The target is a PIN-like domain-containing protein from Fibrobacter, possibly a single domain of it, and the starting design is a 63-residue minibinder.

Target: MKNIILIDYENLQVQNLDDVFEIDSEICVFIGALQKKVSALLVQSAQKFGNRLRWIPISLTGDNALDFHIAYYLGQMSLVVPKPFFHIVSKDTGFDALINYMKGLGFFIDRVESMVDIPLVKKMKEIKKDPVGFIKAKILTVSKPAKLKTLQSAIKKWLEVSDDGVANEIIDSLKKKNFLDIDEKGKVTYL

Starting design: MKNYRGYPPEERRRRFKEFMRLFKSYDPDDEDVYIYFKYQLEKYFGEEDLEVFDELYREVFYE

Modelled complex:
């Protein structure tokens, strides 16, 4: 999923983007027409994103002008981004009618009141603390692959990584802990 | 999404399954898909329904 983060900077002067740097994300920062200055901390945090971050200055004032630009970007990007996951960063509940409409059309979309409330940010913090424990929990609750190749594929999907080395390290840790065993033919047995 | 917390538990869970069915073309092993629906259930349907989330998710995507 491509995480599209739309920041209502007029409503929420976000100062730190570091929590979303390591996820597959693109950021749109909507700057209201009366916003003459942007936080130096935000600019410093934003620099490492390069072309993953766009500044969208609103050129004219008007009632809800920034909100209408966010709505326009939601509509445009929903047609051109494959499998988007939209996050509107704002305390403005005025978005919620459009959000509910887009959910009914089959879009992944919600509003959050801070960057740390983005569900994938919470997941990445959990993974970093204990990746082996995270995978063990997924096996216990979601799926028990019977073949090594299927287990490797599932682990890569759950961690959102493309590297087989990461999956193999986790499998080796689970074997050392006697959680599973793998025979010469790649059959997985859960102990 | 509407807030369904005041609905009877059976109706909330039925409506939540209907909502997830809109997304059956997505890969249920994608963690973004799983986290999204877990978050939607907790936020808009009922925190008490989290105990059965994995069952509801499996019913829609794996059965």
């Amino acid at each position: 999923m491509k995480n599209i983060i739309l920041i209502d900077y007029e409503n929420l002067q976000v100062q730190n983007l570091d929590d979303v740097f390591e996820i597959d994300s693109e950021i749109c920062v909507f700057i209201g027409a009366l916003q003459k200055k942007v936080s130096a901390l935000l600019v410093q945090s934003a620099q490492k994103f390069g072309n993953r971050l766009r500044w969208i200055p609103i050129s004219l004032t008007g009632d809800n002008a920034l909100d209408f630009h966010i709505a326009y970007y939601l509509g445009q990007m929903s047609l051109v981004v494959p499998k988007p996951f939209f996050h509107i960063v704002s305390k403005d509940t005025g978005f919620d009618a459009l959000i509910n409409y887009m959910k009914g059309l089959g879009f992944f979309i919600d509003r959050v009141e801070s960057m740390v409330d983005i569900p994938l940010v919470k997941k990445m913090k959990e993974i970093k603390k204990d990746p082996v424990g995270f995978i063990k929990a997924k096996i216990l609750t979601v799926s028990k692959p019977a073949k090594l190749k299927t287990l490797q594929s599932a682990i890569k999907k759950w961690l959102e990584v493309s590297d087989d080395g990461v999956a193999n390290e986790i499998i080796d840790s689970l074997k050392k802990k006697n959680f599973l065993d793998i025979d010469e033919k790649g059959k997985v047995t859960y102990l | 999404m509407k807030n369904y917390r005041g609905y009877p538990p059976e109706e909330r869970r039925r409506r939540f399954k209907e909502f997830m069915r809109l997304f059956k073309s997505y890969d249920p092993d994608d963690e973004d898909v799983y986290i999204y629906f877990k978050y939607q259930l907790e936020k808009y349907f009922g925190e008490e329904d989290l105990e059965v989330f994995d069952e509801l998710y499996r019913e829609v995507f794996y059965e």

The binder lays its second helix across target residues F85, F108, D110 and P119. Its first helix rests on the target's K103 to F108 stretch, while the acidic connecting loop and the start of the second helix approach target K138, K157 and E160. Residues numbered above 63 always belong to the target, and lower numbers are the binder's unless marked otherwise. Every structure and outcome here comes from prediction rather than experiment.

The first round applies Y36->L and Q40->R to the starting design, which serves as the parent sequence, and the result ranks far worse. In the parent, these second-helix residues sit mid-interface: Y36 lies against target F85 and F108 and hydrogen bonds to the I109 backbone, while Q40 hydrogen bonds to K103 and D110. The variant cannot be placed reliably. Losing the ring or bringing arginine near K103 could each be responsible.

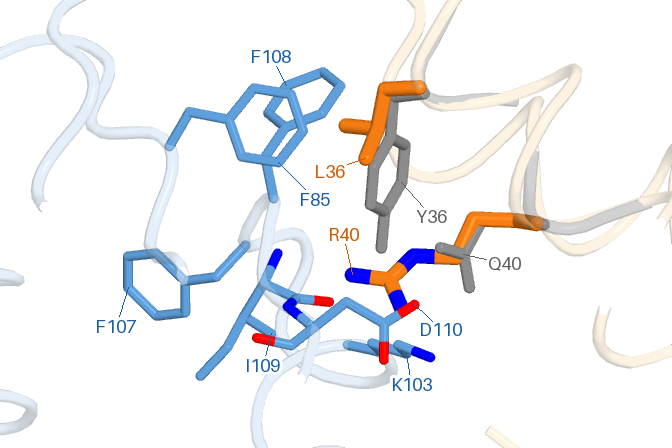
Y36->L and Q40->R laid onto the earlier pose near target F85, K103, F108 and D110, with old side chains gray, new ones orange and target residues blue. Here and below, any dashes link polar atoms that lie close in one sampled model; the text counts only contacts that most of the models share.

E31->N, at the start of the second helix, is predicted to bind more weakly. The glutamate forms a salt bridge with target K138 and lies against K123, F134 and W158. Asparagine touches only E160, and the binder's D27 and Y34 also lose packing. A short, neutral side chain seems a poor match for this lysine-rich patch.

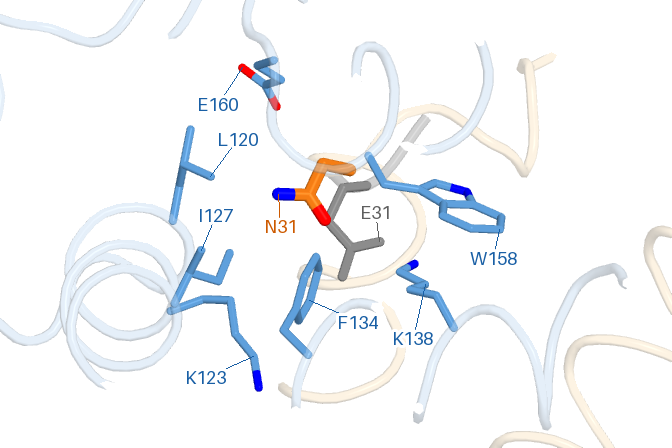
E31->N beside target K123, F134, K138, W158 and E160.

Reversing the charge with E31->K also comes out behind in the prediction. Lysine trades the glutamate's partners for a salt bridge with target E160, while D27 and D29 come away from K157. The new ion pair apparently does not repay those losses.

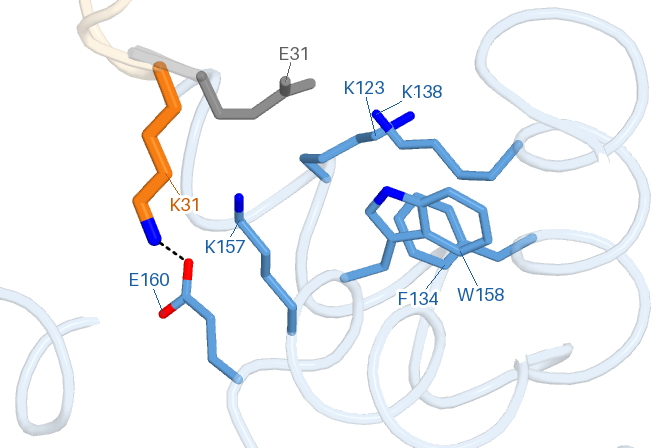
E31->K among target K138, K157, W158 and E160.

D30->W with V33->Q ranks about the same as the parent sequence. Tryptophan removes a loop charge close to target E160 and settles against the target's M1, K83 and K157, while glutamine keeps valine's contact with F108. Farther along the second helix, K43 and Y44 each lose an interaction, which may offset the added packing.

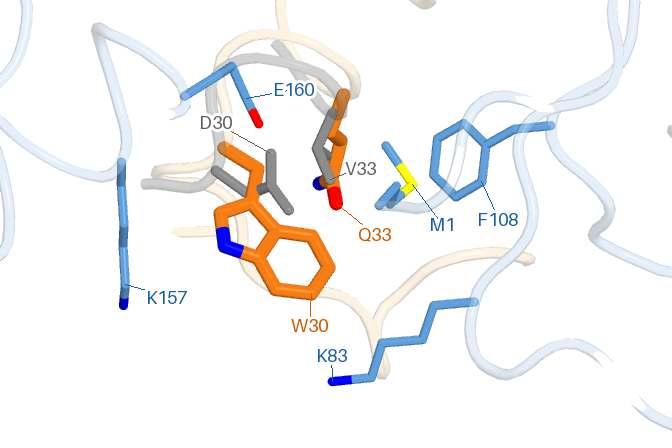
D30->W and V33->Q with target M1, K83, F108, K157 and E160.

F45->L, in the second helix, leaves predicted affinity essentially unchanged. Neither side chain makes lasting contact with the target, which is consistent with the result, although the binder's M1 slips off K103.

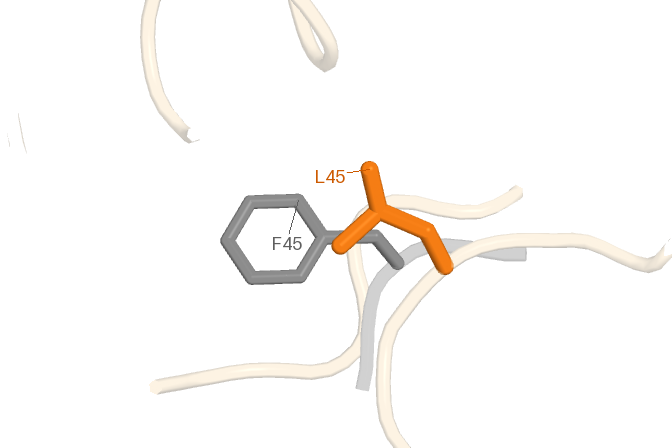
F45->L, with no target residue near enough to draw.

The next round combines E31->R with D32->E and comes out level. Like lysine before it, arginine pairs with target E160 as the loop leaves K157. The longer acid at 32 gives up F85 but reaches L120 and hydrogen bonds to the target's N3. That may compensate for losing E31, though neither change is tested alone.

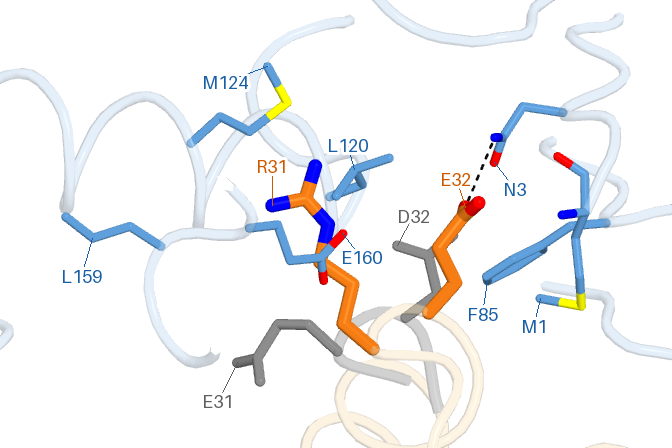
E31->R and D32->E near target M1, N3, F85, L120 and E160.

F19->L with D32->N makes no clear difference to the ranking. In the first helix, leucine loses the ring's contact with target K103. Asparagine replaces an acid uncomfortably close to E160 with hydrogen bonds to that residue and to the target's N3. A loss and a gain may be cancelling, or both may be minor.

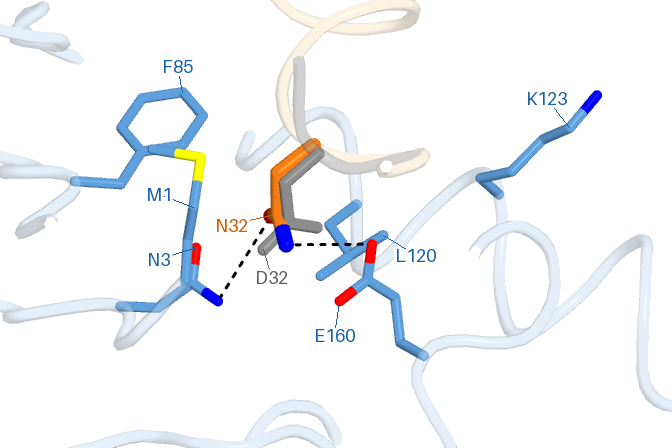
D32->N with target M1, N3, F85 and E160.

E31->P is expected to reduce affinity. Proline can suit the start of a helix, but it has no charge for target K138 and here touches only E160. D27 again leaves K157, and Y34 leaves V142. Each lone replacement of E31 loses the same partners, suggesting that its length and charge help seat this end of the binder.

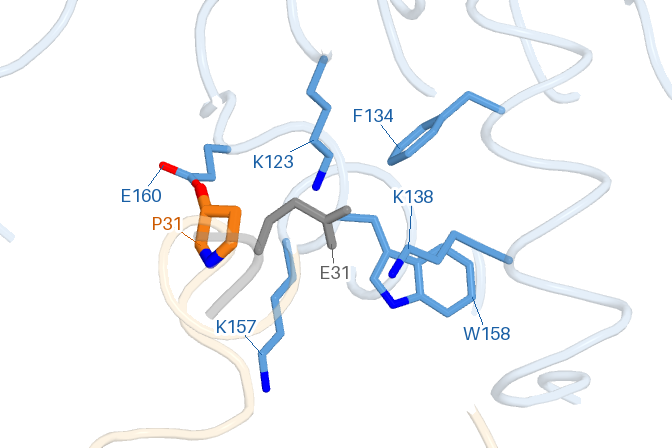
E31->P near target K123, K138, W158 and E160.

Y44->M, late in the second helix, ranks worse. Tyrosine both rests on target D110 and hydrogen bonds to it, whereas methionine has no hydroxyl and keeps no stable contact. Neighboring K43 also loses its bond to the R111 backbone and sits near the like-charged K103. The tyrosine probably helps organize this polar cluster.

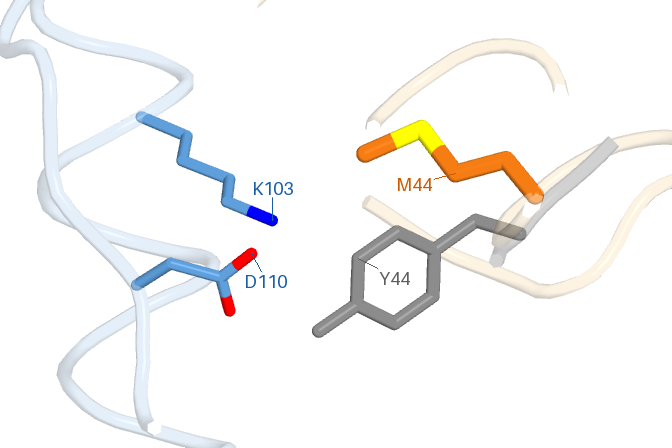
Y44->M beside target K103 and D110.

F23->Y, in the first helix, is predicted to bind more tightly. The ring still lies on target G106, F107 and F108, and the residue now hydrogen bonds to the backbone of K103 and F107. Adding a hydroxyl without sacrificing packing is the likely benefit, and the gain comes despite D27 leaving K157 and Y36 losing its bond to I109. This variant becomes the parent sequence.

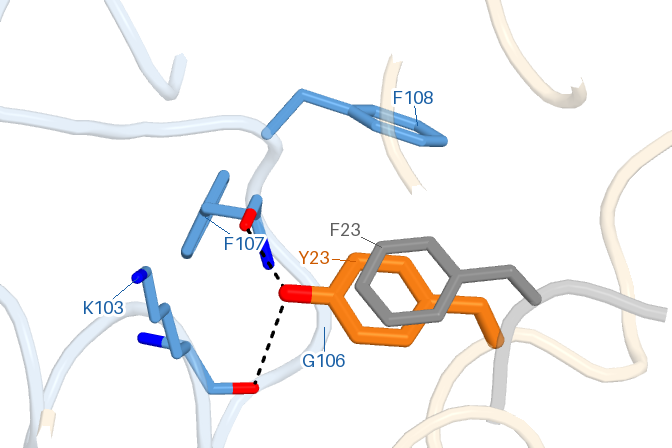
F23->Y against target K103, G106, F107 and F108.

On this new parent, D30->P neither helps nor hurts appreciably in the prediction. Neither residue holds a contact with the target, so the loop seems able to accommodate proline. Nearby, Y26 shifts from target G106 and F108 toward G104 and L105, and Y23 loses its bond to K103.

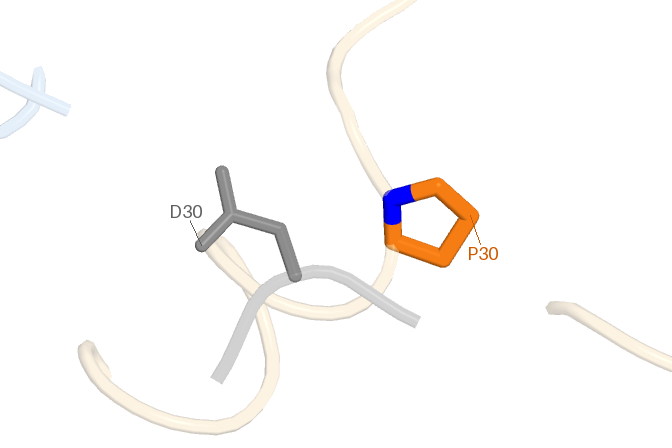
D30->P, with the old binder laid onto the new pose and no target residue close enough to show.

Two loop changes, Y26->N and D29->E, together come out ahead in the prediction. Asparagine stays against target F108 but gives up tyrosine's hydrogen bond to the G106 backbone. Where aspartate only grazes K157, the longer glutamate forms a salt bridge. The extra reach is a plausible explanation, though the credit cannot be divided. Both changes join Y23 in the parent sequence.

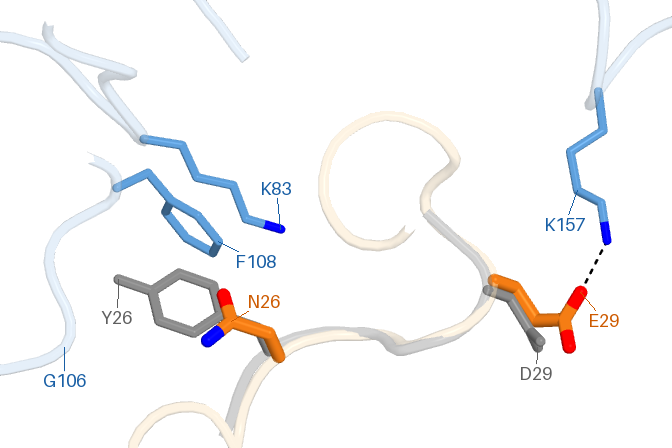
Y26->N and D29->E with target K83, G106, F108 and K157.

D32->L ranks on a par with that parent. Leucine removes the like-charge pairing with target E160 and lies against it, L120 and the target's M1. However, the hydrogen bond to that methionine's backbone disappears, as does the E29 salt bridge. Position 32 appears to accept quite different chemistries without a net gain.

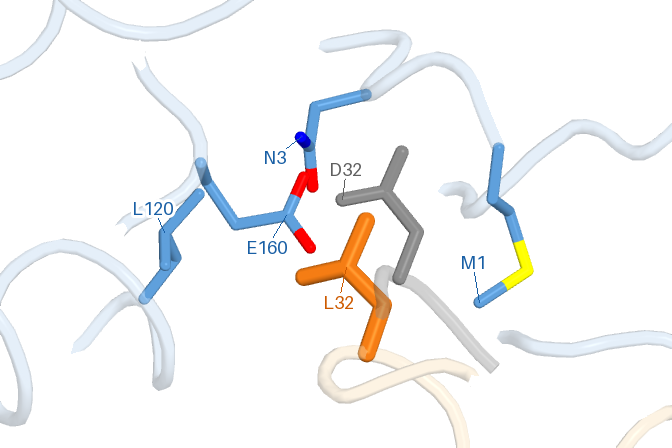
D32->L among target M1, N3, L120 and E160.

N26->E with Y36->V is predicted to bind far more weakly. Glutamate still touches target F108, and valine keeps F85 and F108 while adding the target's M1. Elsewhere, Y23 loses its bond to K103, and V33 leaves F108. These contacts hardly explain so large a drop. Both rounds that shrink Y36 fare badly, which points to its ring, but each includes another change.

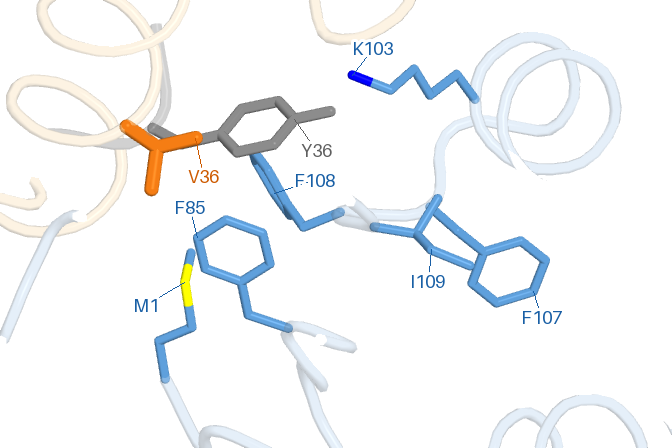
Y36->V near target M1, F85, F108 and I109.

Y23->W with Y44->E also ranks far worse. The bulkier tryptophan exchanges hydrogen bonds to the target's K103 and F107 backbone for one to G106. Glutamate at 44 replaces a hydrogen bond to D110 with a like charge beside it, and the E29 salt bridge goes too. Repulsion would fit the earlier sensitivity of position 44, but tryptophan may share the blame.

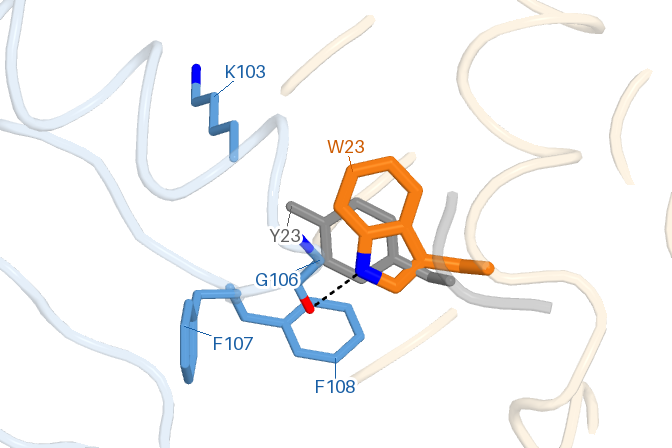
Y23->W against target K103, G106, F107 and F108.

In the second helix, I35->L and Y39->T leave the prediction about where it was. Leucine keeps isoleucine's contacts with target P119 and K123 and adds L120. Threonine stays on P119 but no longer reaches D110. This part of the helix seems less particular about side-chain shape.

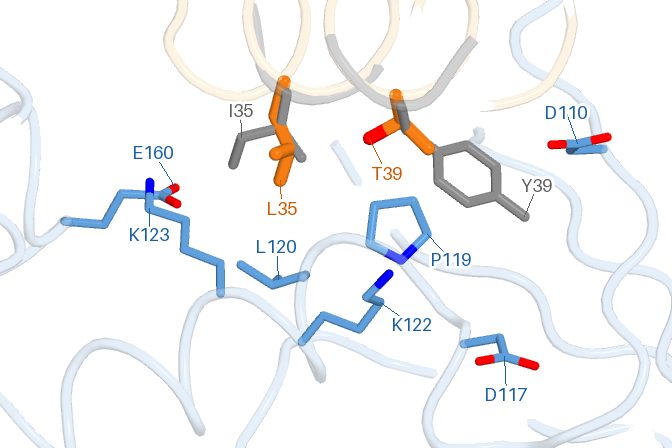
I35->L and Y39->T near target D110, P119, L120 and K123.

F19->Y with D54->S is expected to have little effect on affinity. Tyrosine rests on target K103 just as phenylalanine does. In the third helix, serine hydrogen bonds to T141, which aspartate only brushes. Y34 gains packing nearby, but E29 loses its salt bridge and E31 leaves W158 and E160, so contacts seem to be redistributed rather than strengthened.

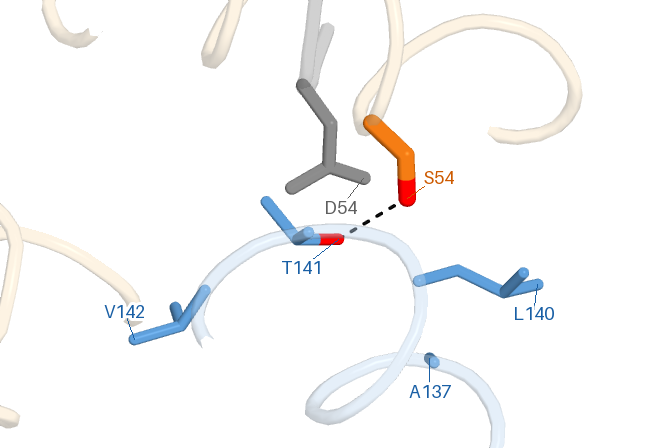
D54->S beside target A137, L140, T141 and V142.

The best design overall carries F23->Y, Y26->N and D29->E. It ranks far better than the start, and its interface is predicted with confidence.

Final design: MKNYRGYPPEERRRRFKEFMRLYKSNDPEDEDVYIYFKYQLEKYFGEEDLEVFDELYREVFYE

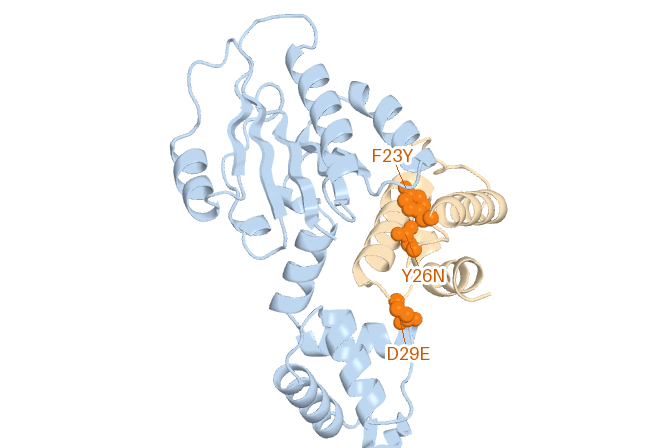
The final complex, with the target pale blue, the binder pale orange and side chains that differ from the start as orange spheres.

For this target, the predictions favor an aromatic center flanked by well-matched polar groups. Binder position 23 does best with tyrosine, which covers target G106 to F108 and bonds to exposed backbone. Y36 on F85 and F108 is worth keeping, although the evidence comes from paired changes. Around target D110, the favored designs retain the hydrogen bonds of Q40 and Y44 and the salt bridge of K43.

Toward the target's lysines, the predictions favor long acidic side chains: E31 for K123 and K138, and E29 for K157. The latter is supported only together with N26, and its salt bridge can vanish without a clear penalty. Positions 19, 30, 32, 33, 35, 39, 45 and 54 tolerate the replacements tried, mostly in pairs, without a predicted gain. The changes to avoid are replacing E31 on its own and removing Y44, especially for an acid facing D110. Small aliphatic residues at 36, tryptophan at 23, glutamate at 26 and arginine at 40 also warrant caution, since they appear only in pairs that rank far worse.